The target was the flagellar secretion chaperone FliS from Psychromonas: MRRSLQQYKNSSMNNIEQADPHTLVSLIMQHIQGNLAGAKGAIERKEIENRNTMLTRVIGLIGELQNSLDMEKGGEISTNLYDLYAYMIRRVNQATRHNDAEPLTEVLKLITEIKSGWDGIPLDIRQQYNR

The starting binder was an antibody Fv, made of a VH and a VL chain: VH: EVQLQQSGPELVKPGASVKISCKASGYTFRGYVMNWVKQSPEKSLEWIGEMDPLTGIATYNQNFKAKATLTVDQSSSTAYMQLKSLTSEDSAVYYCARTMSYIYNIINLGFDVWGTGTTVTVSS VL: DIQMTQSPASLSASVGATVTITCRTSENINGYLAWYQQRQGKSPQLLVYAADNLADGVPSRFSGSGSGTQYSLKINSLQSEDVARYYCQHTLFTPWTFGGGTQLEIK

Predicted starting complex, target first:
């Protein structure tokens, strides 16, 4: 189990979990980008277990983005993103099936475009969401 | 119960084309990759290619790129394989087969469900 | 392409015997190997996946083993219903190549 909350609070310089939700999502997307890049290298070198480790992380992180969608309030936008994330996960699976970096290049382009739109949200809107 | 029901036997002339169907039931069709396999009269097995119904993307064995075209109809949960320019060497039993996999697992575990088989006979 | 060399090509054994079919691969497949059984006139059925995991409903007299480039299917206490053709297949990445098959008969 976790350490007592008192010990955790006494380590205030390590209290990074107070990052706003917008920043946390951006960090998830950054981790997806990094693991996709690493996995492309592993494919070239035929490092099968390293490839699998990194792409399992990618699938899990995309799954977290998918689970964060508000399908009730988001309407068509949330449905389109849900479907796009499902497509991306399937393309990651195709990369492993074929030991082929091309699907990962596609997913990297897609997540980069999604992240660009996410990071472009004005600060005042971000602070309203963060409350 | 998971089933893959294939279309019936085909007797065709050289140079013709044939389209084989594989109707899936008992599972979520777009959740699994569909494969096609040739079994020669000598009983050798060759993987022809696969179709991912979610993405619509097919991948082929290089040996079959000029021979086979894979498609799906999601509304009827049916996969299709068209074989063109048939010769006597194309006489075989053709199977569809589902890959055993799921969204959060990238490990390919083989083909857990096979279709009923379609015999194609190319007569001289 | 990963070449799969299956042996023996045919095998005859008595009911109750223990038999072993081998599959050698041209490169390390990291345990990503499946075994199939095909009875006369029927579709193949999955027996073993990931080298040593039995598929649902497969009798415990079947077992798979191996690593790297060498894998085996073992059938203990051979039964008459085990008359079939057996195939290995690697599942590392495409193309999914198969072994040449092993025909098992009861003598």
């Amino acid at each position: 189990m976790r350490r007592s909350l008192q010990q955790y609070k006494n380590s205030s310089m390590n209290n990074i979990e107070q990052a706003d939700p917008h920043t946390l999502v951006s960090l998830i997307m950054q981790h997806i980008q990094g693991n996709l890049a690493g996995a492309k290298g592993a494919i070239e070198r035929k490092e099968i277990e390293n490839r699998n480790t990194m792409l399992t992380r990618v699938i899990g992180l995309i799954g977290e983005l998918q689970n964060s969608l508000d399908m009730e309030k988001g309407g068509e936008i949330s449905t389109n993103l849900y479907d796009l994330y499902a497509y991306m996960i399937r393309r990651v699976n195709q990369a492993t099936r074929h030991n082929d970096a091309e699907p990962l290049t596609e997913v990297l382009k897609l997540i980069t475009e999604i992240k660009s739109g996410w990071d472009g949200i004005p600060l005042d809107i971000r602070q309203q969401y963060n409350r | 119960e998971v089933q893959l029901q294939q279309s019936g036997p085909e007797l065709v002339k050289p140079g013709a084309s044939v389209k084989i169907s594989c109707k899936a039931s008992g599972y979520t069709f777009r959740g699994y990759v569909m494969n096609w396999v040739k079994q020669s009269p000598e009983k050798s097995l060759e993987w022809i290619g696969e179709m991912d119904p979610l993405t619509g993307i097919a991948t082929y064995n290089q040996n079959f790129k000029a021979k086979a075209t894979l498609t799906v109809d999601q509304s009827s949960s049916t996969a299709y394989m068209q074989l063109k320019s048939l010769t006597s060497e194309d006489s075989a039993v053709y199977y569809c087969a589902r890959t055993m996999s799921y969204i959060y697992n990238i490990i390919n575990l083989g083909f857990d469900v096979w279709g009923t088989g379609t015999t194609v006979t190319v007569s001289s | 392409d990963i070449q799969m060399t299956q042996s023996p090509a045919s095998l005859s054994a008595s009911v109750g015997a223990t038999v072993t079919i081998t599959c050698r691969t041209s490169e390390n497949i990291n345990g990503y190997l499946a075994w199939y059984q095909q009875r006369q006139g029927k579709s193949p059925q999955l027996l073993v996946y990931a080298a040593d995991n039995l598929a649902d409903g497969v009798p415990s007299r079947f077992s798979g083993s191996g690593s790297g480039t060498q894998y085996s299917l073992k059938i203990n206490s051979l039964q008459s219903e085990d008359v079939a053709r057996y195939y290995c297949q690697h599942t590392l990445f495409t193309p999914w190549t198969f072994g040449g098959g092993t025909q098992l008969e009861i003598k």

Residues are numbered sequentially along each chain, not by an antibody convention. Binder residues always carry a VH or VL label, and all others belong to FliS. Every structure and outcome described here came from computational prediction and evaluation of the interface, and none was measured.

The site was almost entirely helical. In the starting model, the second VH binding loop (CDR-H2) lay against FliS Ala86, Tyr87, Arg90 and Arg91, while both chains met at Arg97 and His98. CDR-H3 covered Leu55, Ile59 and Thr96, and the VL loops reached Ile48, Asn52 and Asn99. Each variant was made from the current lead, meaning the best design up to that point.

## Variant 1: VH Y32M and VL Y32F

Together, VH Y32M and VL Y32F were predicted to weaken binding greatly. VH Tyr32 in CDR-H1 had only grazed Arg90, whereas VL Tyr32 in CDR-L1 had formed a hydrogen bond with Asn52. Phenylalanine keeps the ring but lacks the hydroxyl for such a bond. The variant could not be placed reliably on FliS, and this pair alone did not reveal which edit was responsible.

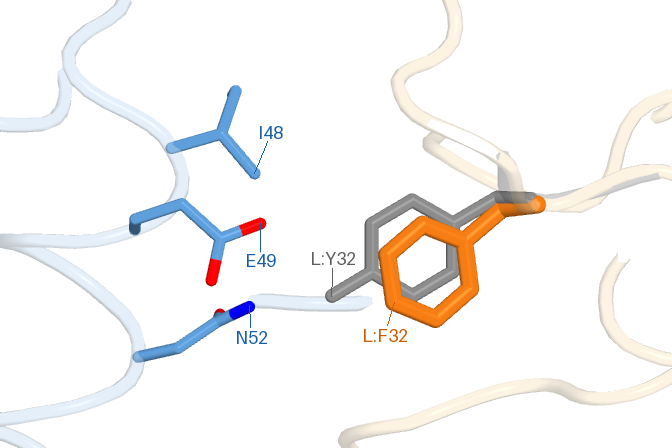
VL Y32F is shown near FliS Ile48, Glu49 and Asn52, overlaid on the earlier pose, with the old side chain gray, the new one orange and target residues blue. In every panel, a dashed line is a polar contact in that particular model; the description keeps to bonds found in a majority of the models.

## Variant 2: VL L92Y

The single edit VL L92Y sharply weakened predicted binding. VL Leu92 in CDR-L3 had rested against Ile48, pairing aliphatic side chains. Tyrosine is longer and has a rigid ring with a polar tip, so it may not have fitted, although there was no dependable model of the complex to confirm this.

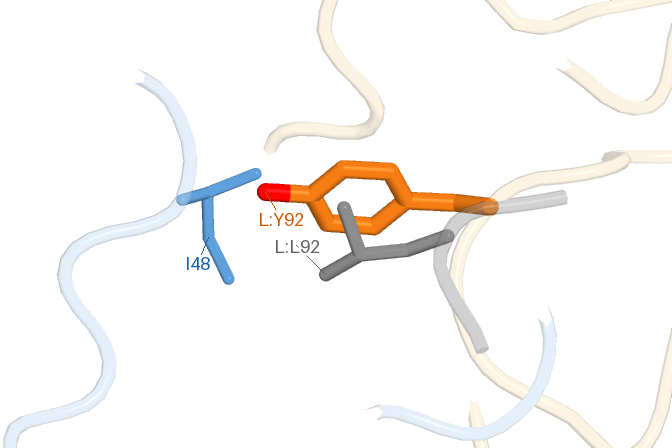
VL L92Y is shown beside FliS Ile48.

## Variant 3: VH L54A and VL W96E

Combining VH L54A with VL W96E was predicted to weaken binding severely. VH Leu54 had packed against Ala86 and Arg90, and VL Trp96 against Arg97. Glutamate might seem a natural partner for arginine, but it cannot supply the broad face of a tryptophan. Both edits removed packing surface, and either could explain why no clear binding arrangement emerged.

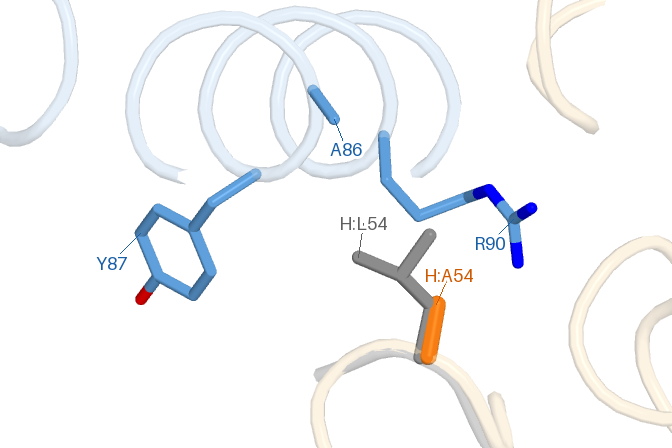
VH L54A is overlaid on the earlier pose beside FliS Ala86, Tyr87 and Arg90.

## Variant 4: VH L54Q and VH I106L

Predicted binding was far weaker with VH L54Q and VH I106L. The first edit put a polar amide where leucine had met Ala86 and Arg90. The second shifted the branch point of VH Ile106, which had packed against Leu55, Ile59 and Thr96 and made a backbone hydrogen bond to Thr96. Either polarity or shape could have mattered, but the new contacts were too uncertain to interpret.

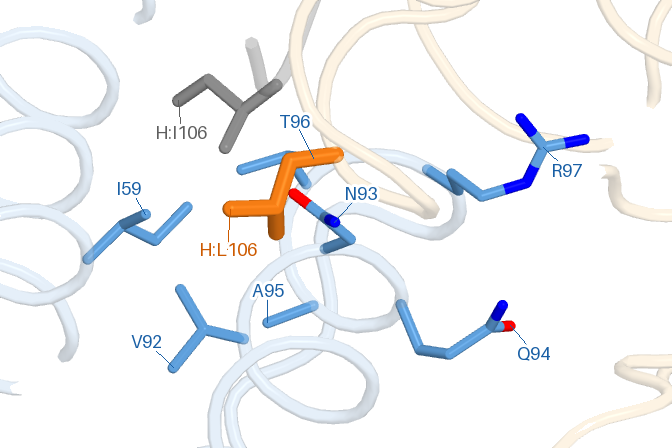
VH I106L is overlaid on the earlier pose near FliS Ile59 and the stretch from Val92 to Arg97.

## Variant 5: VH I103T and VL F93N

The pair VH I103T and VL F93N was predicted to strengthen binding, and this variant became the current lead. VH position 103 had no persistent target contact before or after. VL Phe93 had touched Ile48, His98 and Asn99, while VL Asn93 kept only Asn99, and VH Thr99 also stopped packing against Arg97. These losses did not explain the gain, and neither edit could be credited alone.

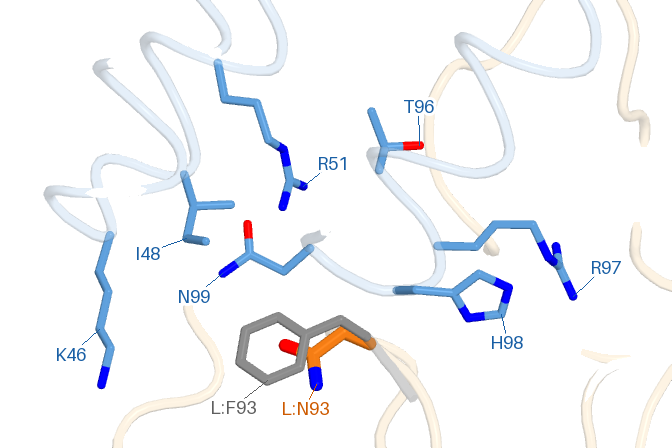
VL F93N is shown among FliS residues including Ile48, Arg51, His98 and Asn99.

## Variant 6: VL N30H

VL N30H left predicted binding essentially unchanged and was not kept. VL Asn30 in CDR-L1 had lain just within reach of Ile48 and Glu49. The histidine packed against Ile48, but this closer contact brought no evident benefit.

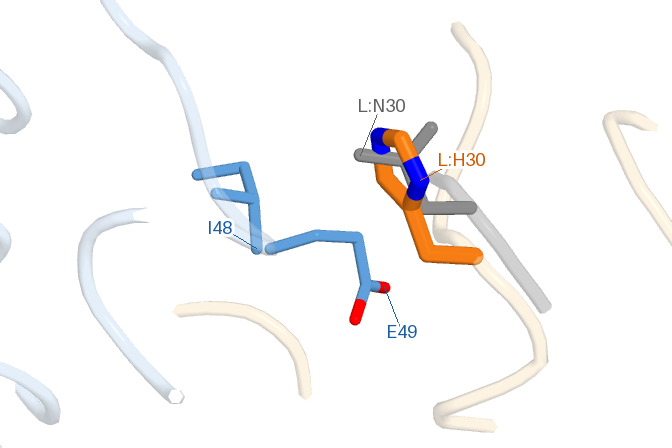
VL N30H is shown beside FliS Ile48 and Glu49.

## Variant 7: VH V33Y

With VH V33Y, binding was predicted to weaken greatly. In the current lead, VH Val33 in CDR-H1 made only glancing contact with Arg97, and the tyrosine variant had no trustworthy placement. A light contact need not mean spare room: the large ring may have crowded the binder residues already gathered around Arg97.

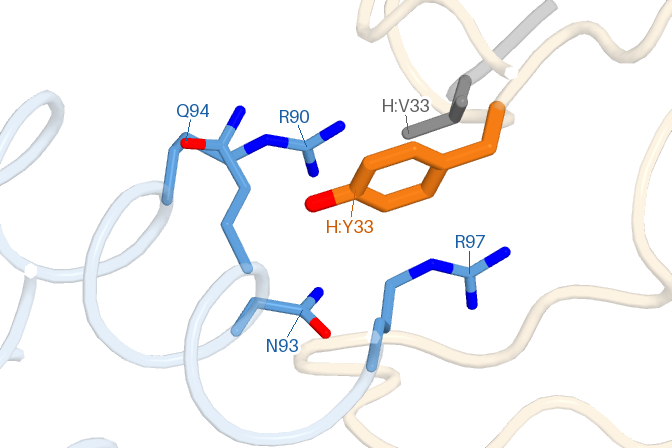
VH V33Y is shown with FliS Arg90, Asn93, Gln94 and Arg97.

## Variant 8: VH E50I and VH Y102F

VH E50I and VH Y102F together weakened predicted binding by a wide margin. VH Glu50 had packed against Arg97 and formed a salt bridge with it, whereas VH Tyr102 had no consistent target contact. The variant gave no reliable complex. Loss of the charge pair was the likelier cause, though the edits were not separated here.

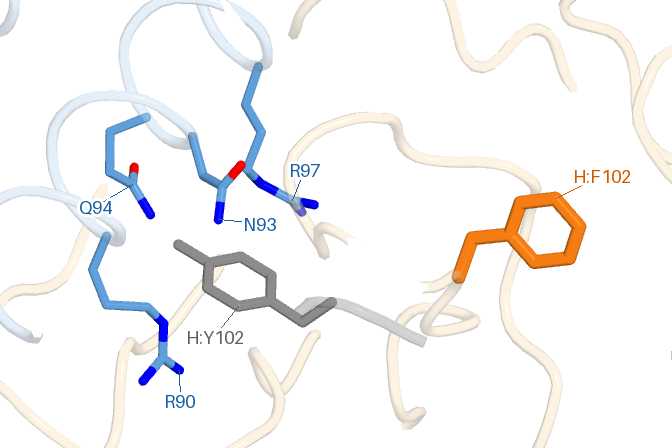
VH Y102F is overlaid on the earlier pose with FliS Arg90, Asn93, Gln94 and Arg97.

## Variant 9: VL Y32F

On its own, VL Y32F was predicted to weaken binding severely. VL Tyr32 in the current lead formed hydrogen bonds with Glu49 and Asn52, and without its hydroxyl the Fv could not be positioned with confidence. This suggested that the polar tip mattered, and that this edit could have been enough to account for variant 1.

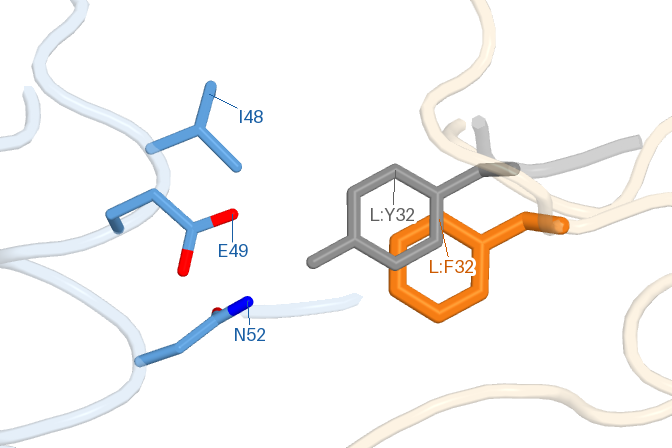
VL Y32F is shown beside FliS Ile48, Glu49 and Asn52.

## Variant 10: VH D52Y and VH I107T

The edits VH D52Y and VH I107T made predicted binding much weaker. VH Asp52 had formed a salt bridge with Arg90, while VH Ile107 had only brushed Asn52. Exchanging a small acid for a bulky neutral ring was the more plausible cause, but with paired edits and an uncertain structure, that remained an inference.

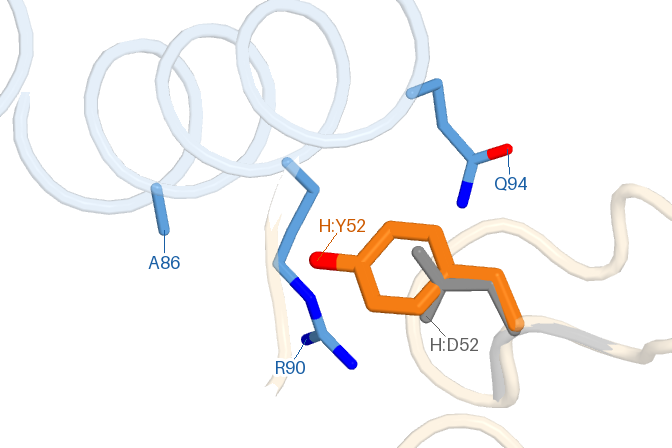
VH D52Y is overlaid on the earlier pose near FliS Ala86, Arg90 and Gln94.

## Variant 11: VL N53K and VL T94S

Introduced together, VL N53K and VL T94S were predicted to strengthen binding, and both joined the current lead. VL position 53 in CDR-L2 made no lasting target contact with either side chain. VL Ser94 did what the threonine had done, forming a backbone-to-backbone hydrogen bond with Arg97 while packing against His98 and hydrogen bonding to it.

Elsewhere, the framework residue VH Trp47 gained packing against His98, VH Thr59 lost its hydrogen bond to His98, and VH Ile106 no longer packed against Leu55. Removing the threonine methyl may have let the chains settle differently around His98, but a contribution from the lysine could not be excluded.

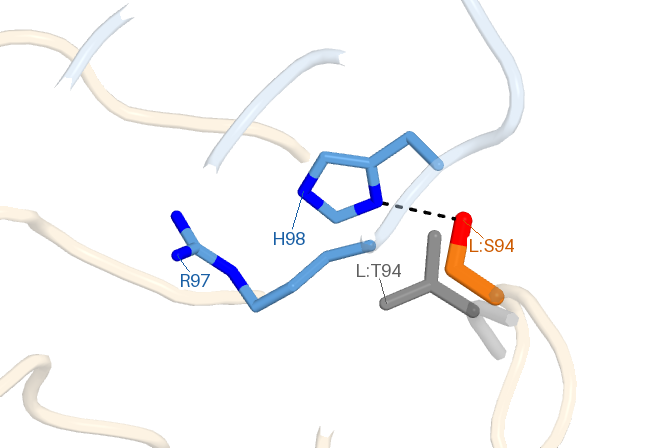
VL T94S is shown beside FliS Arg97 and His98.

## Variant 12: VH E50I

Tried alone, VH E50I was predicted to weaken binding greatly. In the current lead, VH Glu50 formed a salt bridge with Arg97 and met His98 through both packing and a hydrogen bond. Isoleucine offers neither charge nor a hydrogen-bonding side chain, and no convincing complex formed in the model. This supported the loss of the acid as a sufficient explanation for variant 8.

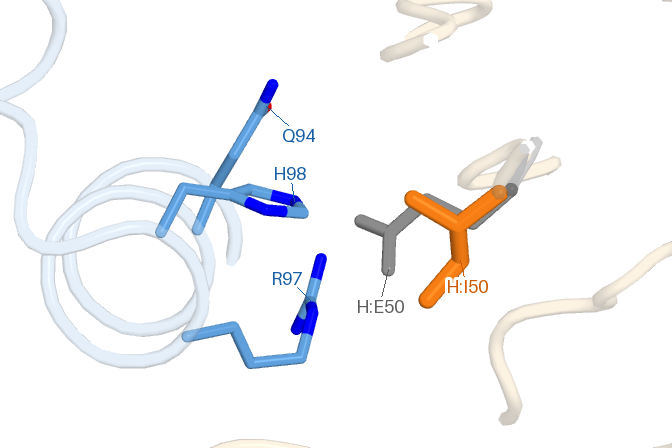
VH E50I is overlaid on the earlier pose near FliS Gln94, Arg97 and His98.

## Variant 13: VH D52E and VL Y32Q

Pairing VH D52E with VL Y32Q weakened predicted binding. The longer VH Glu52 kept the salt bridge to Arg90, added one to Arg97, formed a hydrogen bond with Gln94, and packed against Arg90 and Gln94. VL Gln32 only skimmed Asn52, as did the tyrosine in the model of the current lead.

VH Thr55 gained a hydrogen bond to Gln94, and VH Ile106 regained Leu55. However, VH Arg30 lost its backbone hydrogen bond to Arg90, VH Trp47 its packing against His98, and VH Leu54 its packing against Ala86. The longer acid may have displaced its neighbors, or the missing VL ring may have been costly. Either way, an added salt bridge did not guarantee a better design.

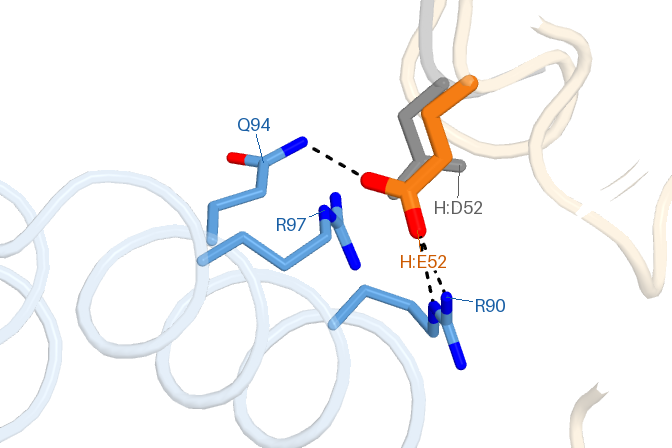
VH D52E is shown with FliS Arg90, Gln94 and Arg97.

## Variant 14: VH L54Y and VH T55E

The adjacent edits VH L54Y and VH T55E were predicted to weaken binding sharply. VH Leu54 had lain against Ala86, Tyr87 and Arg90, and VH Thr55 against Tyr87 and Arg90. Although an acid near Arg90 looks attractive, both replacements were larger and may have overfilled this part of the interface. The modelled placement was too doubtful to tell.

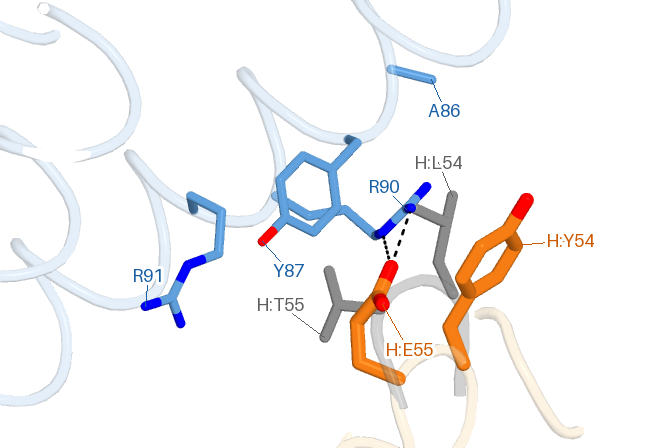
VH L54Y and VH T55E are shown beside FliS Ala86, Tyr87, Arg90 and Arg91.

## Variant 15: VH T59V

VH T59V strengthened predicted binding and was carried into the current lead. VH Thr59 had formed a hydrogen bond with Gln94 and packed against His98. Valine, similar in shape but with a methyl in place of the hydroxyl, packed against both, and VH Ile106 recovered its contact with Leu55. A hydroxyl must shed water to enter an interface, so nonpolar packing may have been worth more here than the hydrogen bond.

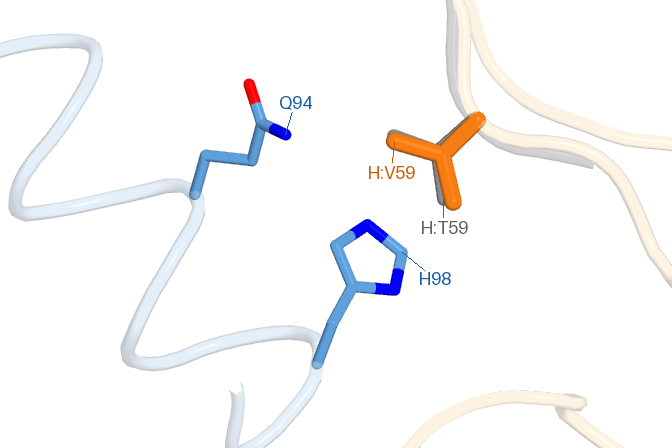
VH T59V is shown beside FliS Gln94 and His98.

## Variant 16: VL S94H

Predicted binding stayed about the same with VL S94H, so the serine remained. In the current lead, VL Ser94 packed against His98 and formed a hydrogen bond with it. Histidine gave up that bond, packed against Arg97 and His98, and restored the backbone-to-backbone bond with Arg97. VH Asn108 gained packing against Thr96 and a hydrogen bond to its backbone, but VH Ile106 lost its packing against Asn52, Leu55 and Ile59. The gains and losses appeared to cancel.

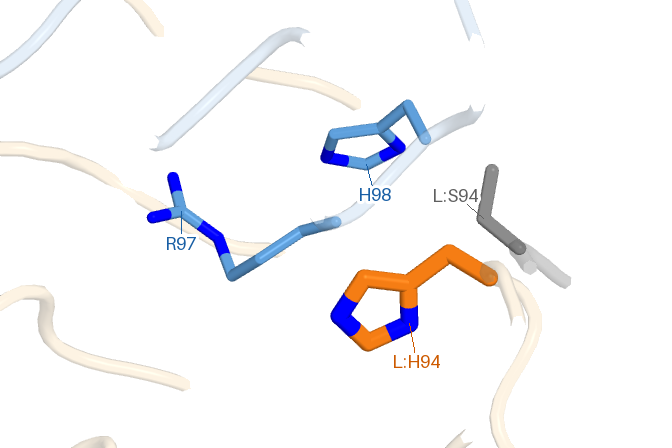
VL S94H is shown beside FliS Arg97 and His98.

## The final design

The best design was variant 15: VH: EVQLQQSGPELVKPGASVKISCKASGYTFRGYVMNWVKQSPEKSLEWIGEMDPLTGIAVYNQNFKAKATLTVDQSSSTAYMQLKSLTSEDSAVYYCARTMSYTYNIINLGFDVWGTGTTVTVSS VL: DIQMTQSPASLSASVGATVTITCRTSENINGYLAWYQQRQGKSPQLLVYAADKLADGVPSRFSGSGSGTQYSLKINSLQSEDVARYYCQHTLNSPWTFGGGTQLEIK

It carried VH T59V and VH I103T together with VL N53K, VL F93N and VL T94S. Its interface was modelled with confidence, and it was predicted to bind far more strongly than the starting Fv.

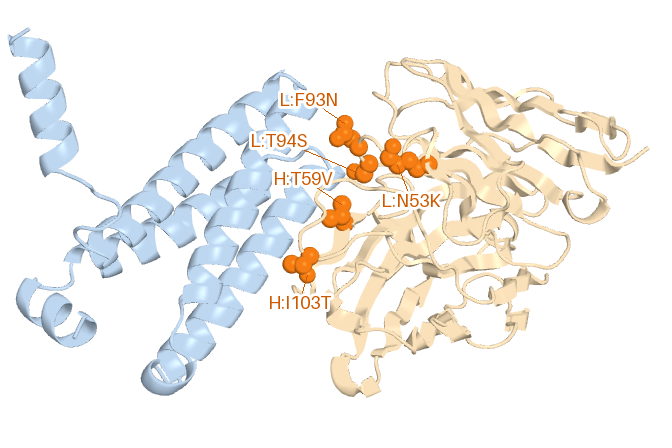
The whole final complex is shown with FliS in pale blue, the Fv in pale orange and the side chains that differ from the start as orange spheres.

## What FliS wanted from a binder

The predictions favored acids facing the target's arginines: VH Glu50 at Arg97 and His98, and the short VH Asp52 at Arg90. The evidence was firmest for VH Glu50, which was edited alone. Around His98 they favored a small nonpolar VH Val59, alongside VH Trp47, VL Trp96 and VL Ser94, where histidine was also tolerated. Near Ile48, Glu49 and Asn52, they favored an aliphatic VL Leu92 and the hydroxyl of VL Tyr32.

VH Leu54 and VH Ile106 supplied further nonpolar packing, though they and VL Trp96 were changed only in paired edits. VL Asn93, which formed a hydrogen bond with Arg51 in the final model, likewise arrived in a pair, as did VL Ser94 and the noncontacting VH Thr103 and VL Lys53.

The predictions argued against removing either acid or the VL Tyr32 hydroxyl, placing tyrosine at VH position 33 or VL position 92, and enlarging VH positions 54 and 55 together. At contact positions, the edits they favored kept side chains about the same size or made them smaller.